A lysine stands out from one helix of the target, a YqcC family protein from Salinimonas, with two tyrosines and an aspartate close by. The binder set against this site was a 125-residue nanobody.

Target sequence, possibly a single domain: MLYCAANYHQTIFCVPDKAFIQNQLTKIEQYLKQENLWSAKVPSDAAMSSATPFAADAMPFEQWLQFIYIPKMRDYLAQNDWVPDNMQVAPMAHEVFASNHLTLTHLLMTLDNLSRAKND

Starting nanobody: QVQLVESGGGLVQAGGSLRLACIASGRSLRYDARAWFRQAPGKEREFVAAIAPGGGTTYYGESVKGRFTISRDNAKNTVYLQMNRLKPEDTAVYFCAADYLLGLDPDNPRQYAFWGQGTQVTVSS

This is the structural model for those sequences.
């Protein structure tokens, strides 16, 4: 969903809102399921407790998305109007998948960009 | 719904100690980072301390390093802040926070999803 406004000159421009961000998370989840990247098995307690960025020492990146990123983003949006600041998740997606799964990388890039664009 | 409730604040003399606790409810936060921030009147919110999900890595703001200790008890879904050698400049409302994304700066308050309502700490000279 987008919030759209007109300025003094009747120029219409739109900005993303909370509902748009929630829809982006749903698209990421759906993509992971459609591409057989969605795991039926929950990572171990040790893996879920990793202090390494993206839990890279403990689980594949797509499992970090499924079990850490998506749930934490949904929790954040339940108590906030926007995404956390300065997210850089898309560069990791590019490192892991390179030219594969570009749809996923672009969905993550959209959210990263919103994390830097809000100036309110 | 996750809720965070701080306790242990109060009035204390300079040089004294306090221990704050922050109990979480709604779900276990054992896989989330936990943090403390503080805000004095008229000032920006200041990072105090953070502790990683595994409990082995801690972070401290420069003004409190060596005096404050953060710890967690996952069985009680609780994070603690032990504050020693308190100074009048430590006077603030102390907030606990939880749930930030890995690879982000733990001292950025906008990266935490859950916040308590705060507990007042007042240090008299």
């Amino acid at each position: 969903m987008l919030y759209c406004a007109a300025n003094y000159h009747q120029t219409i421009f739109c900005v993303p809102d909370k509902a748009f961000i929630q829809n982006q998370l749903t698209k990421i989840e759906q993509y992971l399921k459609q591409e057989n990247l969605w795991s039926a098995k929950v990572p171990s307690d040790a893996a879920m407790s990793s202090a390494t960025p993206f839990a890279a020492d403990a689980m594949p990146f797509e499992q970090w998305l499924q079990f850490i990123y998506i749930p934490k983003m949904r929790d954040y949006l339940a108590q906030n109007d926007w995404v956390p600041d300065n997210m850089q998740v898309a560069p990791m997606a590019h490192e892991v998948f390179a030219s594969n799964h570009l749809t996923l990388t672009h969905l993550l890039m959209t959210l990263d960009n919103l994390s830097r664009a809000k100036n309110d | 719904q996750v809720q965070l409730v701080e306790s242990g604040g109060g009035l204390v003399q300079a040089g004294g100690s306090l221990r704050l606790a922050c109990i979480a409810s709604g779900r276990s936060l054992r896989y989330d980072a936990r943090a403390w921030f503080r805000q004095a009147p008229g000032k920006e919110r200041e990072f105090v301390a953070a502790i990683a999900p595994g409990g082995g890595t801690t972070y401290y703001g420069e003004s409190v390093k060596g005096r404050f200790t953060i710890s967690r008890d996952n069985a009680k879904n609780t994070v603690y802040l032990q504050m020693n050698r308190l100074k009048p400049e430590d006077t603030a409302v102390y907030f606990c926070a939880a749930d930030y994304l890995l690879g982000l700066d733990p001292d950025n308050p906008r990266q935490y999803a859950f916040w308590g309502q705060g507990t007042q700490v007042t240090v008299s000279s």

Numbering runs sequentially along each chain rather than by an antibody scheme. Nothing was measured: the structures were computed, and each change in binding reflects a model's assessment of the interface.

At the start, binder Asp32 and Asp99 formed salt bridges with that lysine, target Lys72, while binder Leu101 packed against target Tyr69, Lys72 and Met87. Each design was made from the best so far, the parent, and compared with it.

## Design 1: R30K and Y100R

Binder Arg30 in CDR1 formed a salt bridge with target Asp45, and Tyr100 in CDR3 made a backbone hydrogen bond to target Lys72. The predicted outcome of mutating both was an improvement, and this became the parent. Both new residues only grazed the target, but binder Arg110 gained a backbone-to-backbone hydrogen bond with target Asp85. Neither mutation could be credited alone.

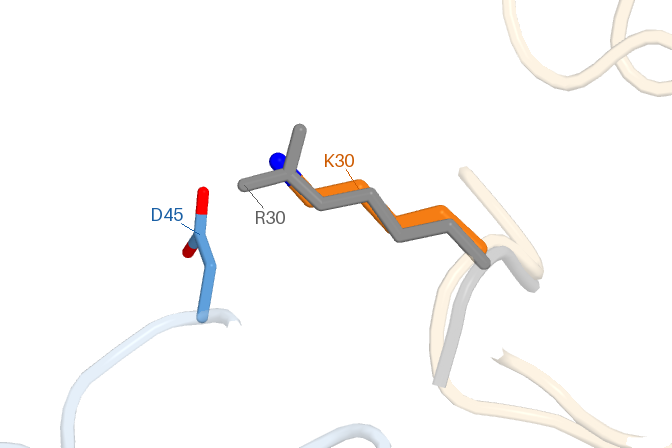
R30K beside target Asp45, with the old side chain gray, the new one orange and the target blue. In every panel, a dashed line is a polar contact in that particular model; the description keeps to bonds found in a majority of the models.

## Design 2: G103I

Binder Gly103 in CDR3 had no steady target contact. With isoleucine there, the verdict was a predicted weaker binder. Ile103 found no steady partner either. Binder Arg100 and Gln111 gained contacts around target Lys72, but the Asp32 salt bridge and Leu101's packing on target Tyr69 disappeared, suggesting an unfavorable rearrangement.

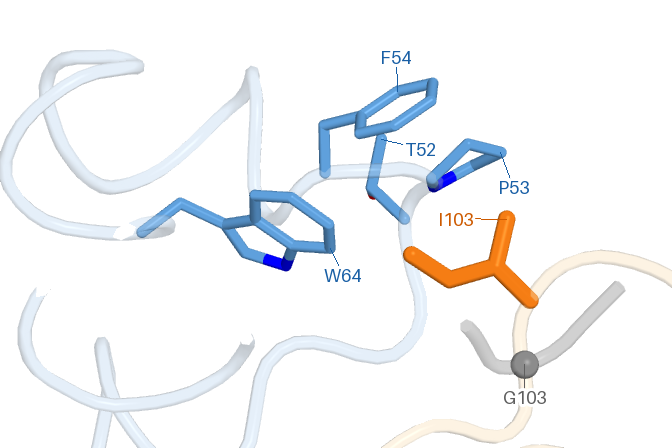
G103I with target Thr52, Pro53, Phe54 and Trp64.

## Design 3: R100L

Binder Arg100 only brushed target Lys72. Leucine was predicted to make the nanobody bind better and was carried forward. It touched Lys72 just as lightly, so contacts did not explain the gain; removing a positive charge near the lysine may have helped.

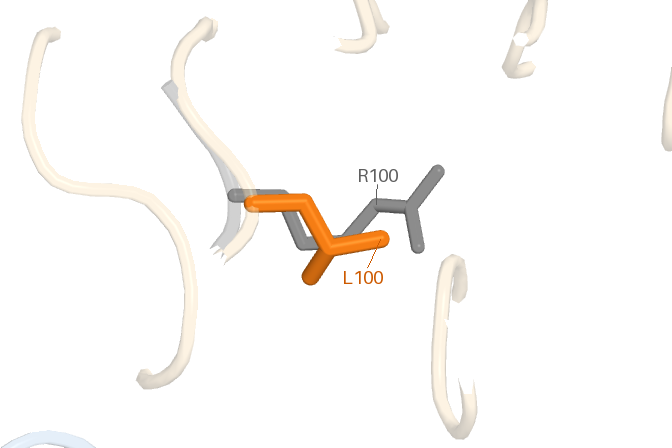
R100L, with no target residue close enough to draw.

## Design 4: G54R

Binder Gly54 in CDR2 lay at the edge of target Ser49. Arginine, placed in the parent, shifted predicted binding sharply for the worse. The complex could not be modelled reliably; perhaps a long, positive side chain did not suit that spot.

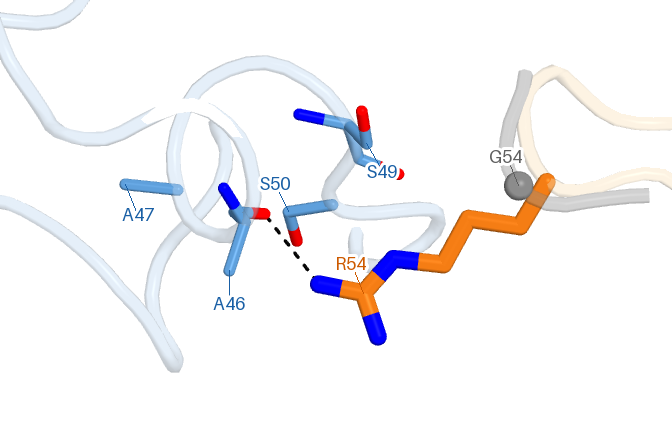
G54R with target Ala46, Ala47, Ser49 and Ser50.

## Design 5: A52D and P53G

In CDR2, binder Ala52 packed on target Ala51, and binder Pro53 on target Ser49. With both mutated, the modelled interaction was strongly disfavored. Both contacts faded, and although binder Tyr31 picked up Ser49, Leu101 left target Tyr69 and Met87. A charge facing alanine, a looser loop, or both could have been responsible.

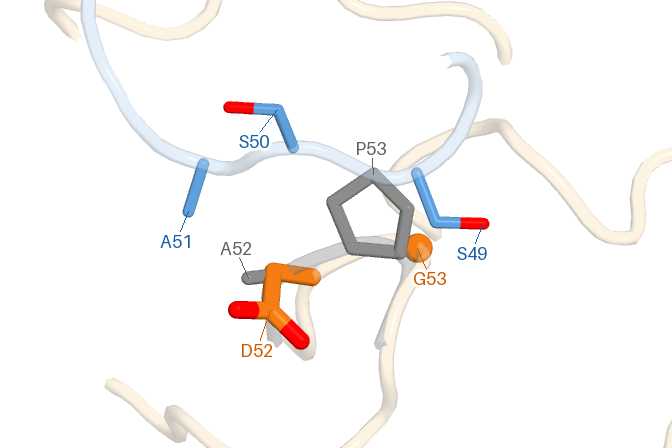
A52D and P53G with target Ser49, Ser50 and Ala51.

## Design 6: G54D

Binder Gly54, marginally in contact with target Ser49, now became aspartate. The computed outcome was essentially no change, and the parent stayed. Asp54 skimmed target Ser49 and Ala51. Glycine thus seemed dispensable, and arginine's trouble more likely lay in its length or positive charge.

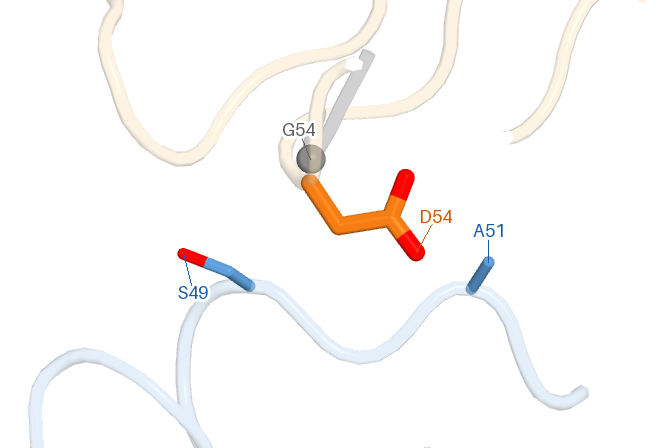
G54D with target Ser49 and Ala51.

## Design 7: D32Y

Binder Asp32 in CDR1 paired its charge with target Lys72. The tyrosine variant was predicted to be an impaired binder. Tyr32 packed on Lys72 and hydrogen-bonded to target Asp75, but these contacts apparently could not replace a salt bridge.

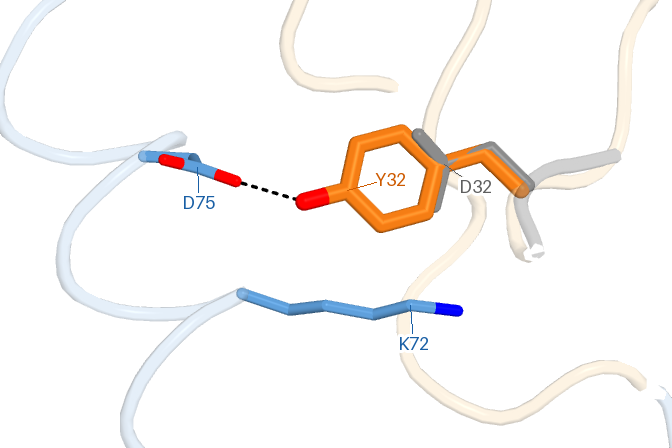
D32Y with target Lys72 and Asp75.

## Design 8: R110Q

Binder Arg110 in CDR3 hydrogen-bonded through its backbone to target Tyr76 and Asp85, and packed on Asp85. Glutamine made the nanobody bind far worse in the model. Gln110 scarcely reached Asp85, and binder Leu101 lost target Tyr69, Met73 and Met87. Arginine probably helped seat the whole loop.

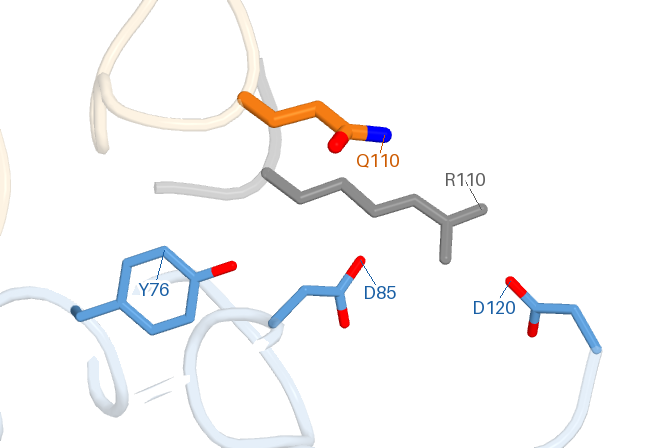
R110Q with target Tyr76, Asp85 and Asp120.

## Design 9: L100G

Binder Leu100 had only a glancing contact with target Lys72. Putting glycine into the parent shifted predicted binding unfavorably. Gly100 was equally peripheral, yet binder Arg110 lost its backbone bond to target Asp85. The flexible glycine may have loosened a CDR3 shape that leucine supported.

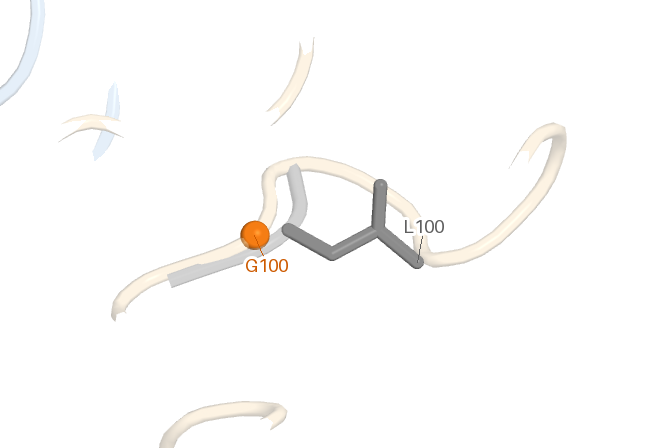
L100G, with no target residue near enough to be shown.

## Design 10: Q111F

Binder Gln111 in CDR3 hydrogen-bonded to the backbone of target Asp85. With phenylalanine, the interaction was expected to be much less favorable. The ring, unable to make that bond, packed on target Asp85 and Asn86. Binder Arg110 gained a salt bridge to Asp85 but lost its backbone bond there, and binder Asn108 lost its hydrogen bond too. This target loop seemed to prefer hydrogen bonds to hydrophobic bulk.

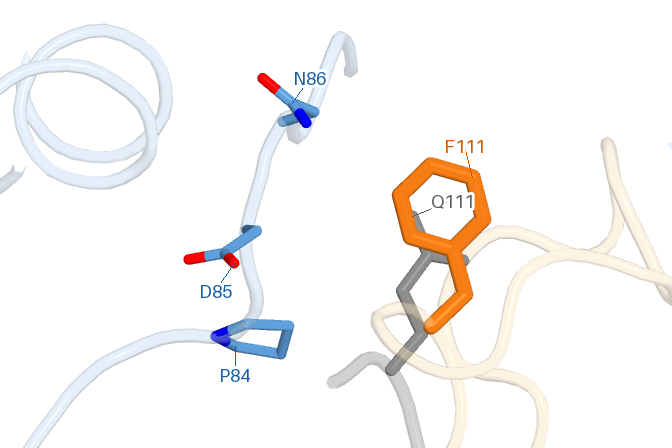
Q111F with target Pro84, Asp85 and Asn86.

## Design 11: R110T

Binder Arg110, which held target Tyr76 and Asp85, was next changed to threonine. The predicted outcome was a loss. Thr110 still hydrogen-bonded to both and packed on Asp85, perhaps explaining why it cost less than glutamine. Binder Leu102 and Leu104 gained target Tyr69 and Phe54, respectively, but Leu101 again slipped off Tyr69 and Met87.

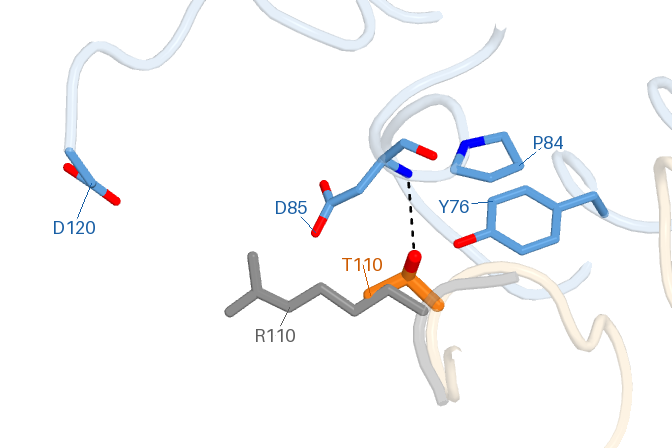
R110T with target Tyr76, Pro84, Asp85 and Asp120.

## Design 12: F114H

Binder Phe114, late in CDR3, packed on target Asp75 and Gln79. Histidine gave a poorer binder by prediction. It kept Gln79 and hydrogen-bonded to Asp75, while binder Leu101 lost target Met87. Even against polar residues, the larger nonpolar ring appeared the better support.

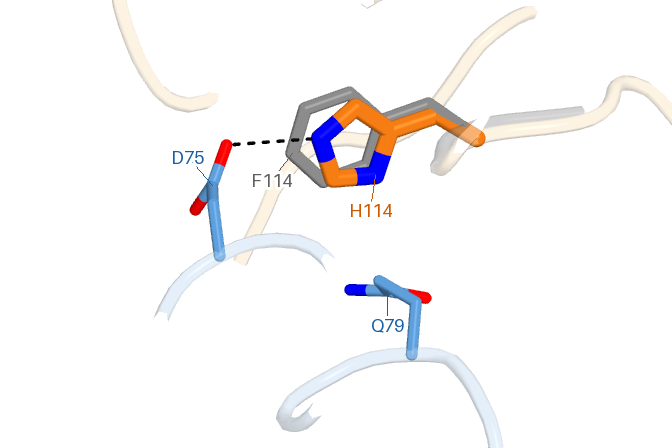
F114H with target Asp75 and Gln79.

## Design 13: P53S and A113L

Binder Pro53 rested on target Ser49, and Ala113 in CDR3 on target Tyr76. Together the mutations were predicted to make binding far worse. No dependable pose emerged. Serine might have relaxed CDR2, or leucine crowded Tyr76, but the effects could not be separated.

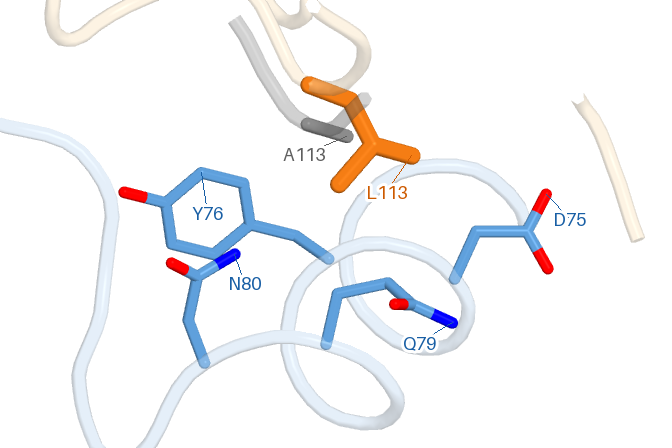
A113L with target Asp75, Tyr76, Gln79 and Asn80.

## Design 14: Y31D and P53E

Binder Tyr31 in CDR1 hydrogen-bonded to target Asp45 and packed on it and Met48, while binder Pro53 met target Ser49. In the parent, this pair shifted computed binding steeply downward, and the binder's placement became uncertain. Lost packing and added negative charge near Asp45 were plausible causes, with neither mutation isolated.

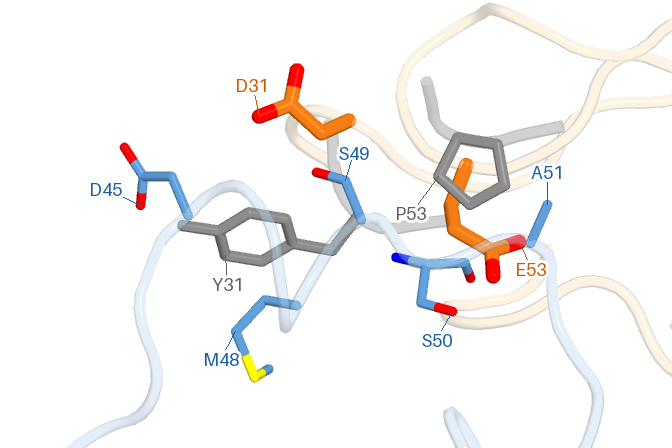
Y31D and P53E laid onto the parent's pose, with target Asp45, Met48, Ser49, Ser50 and Ala51.

## Design 15: Y31W

Binder Tyr31, lying on target Asp45 and Met48, now became tryptophan. The predicted interaction was disfavored. Trp31 kept the same packing partners and a hydrogen bond to Asp45, so the contacts offered no explanation; the larger ring may have fitted less well.

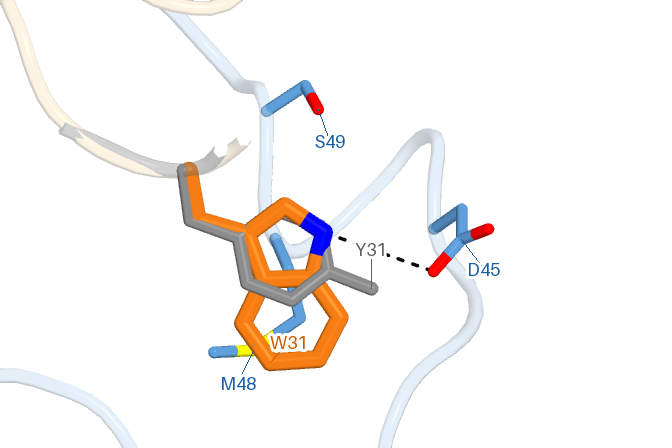
Y31W with target Asp45, Met48 and Ser49.

## Design 16: G103I

Binder Gly103 still lacked a steady contact, and isoleucine was tried again, now with leucine at position 100. The predicted outcome was an improvement, and the mutation was kept. Ile103 packed on target Ala51 and Pro53, nonpolar partners well suited to it. The parents in the two attempts differed only at position 100, so that residue probably influenced how CDR3 presented the isoleucine.

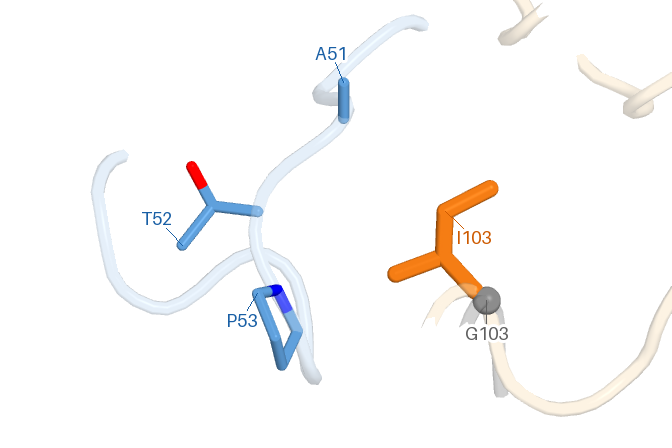
G103I with target Ala51, Thr52 and Pro53.

## What the target wants

Design 16 was the best overall. It carried R30K, Y100L and G103I, had a confidently modelled interface, and was predicted to bind far better than the start.

Final nanobody: QVQLVESGGGLVQAGGSLRLACIASGRSLKYDARAWFRQAPGKEREFVAAIAPGGGTTYYGESVKGRFTISRDNAKNTVYLQMNRLKPEDTAVYFCAADLLLILDPDNPRQYAFWGQGTQVTVSS

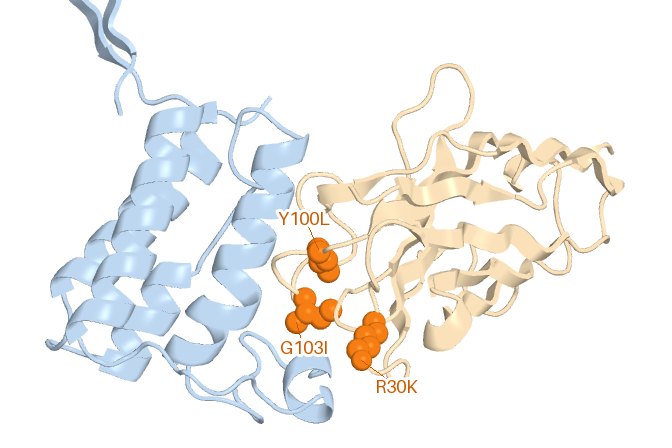
The final complex, with the target pale blue, the binder pale orange and side chains differing from the start as orange spheres.

The predictions favored a hydrophobic CDR3 stretch flanked by polar anchors. Binder Leu101 lay against target Tyr69, Lys72, Met73, Pro84 and Met87, and several weaker designs lost part of that packing. Binder Leu102 met target Trp64, while Ile103 and Leu104 covered target Pro53. Isoleucine at 103 helped with leucine at 100, but not with arginine.

Target Lys72 was best met by an acid at binder position 32, alongside Asp99, and the target's Asp85 loop by arginine at 110 and hydrogen-bonding glutamine at 111. Tyrosine was preferred at binder position 31 and phenylalanine at 114. Binder Pro53 and Ala113 looked safest left alone, though they were changed only in paired mutations.

The predictions argued against glycine at binder position 100, arginine at 54, shorter replacements for Arg110, and trading the polar contacts at 32 or 111 for aromatic packing.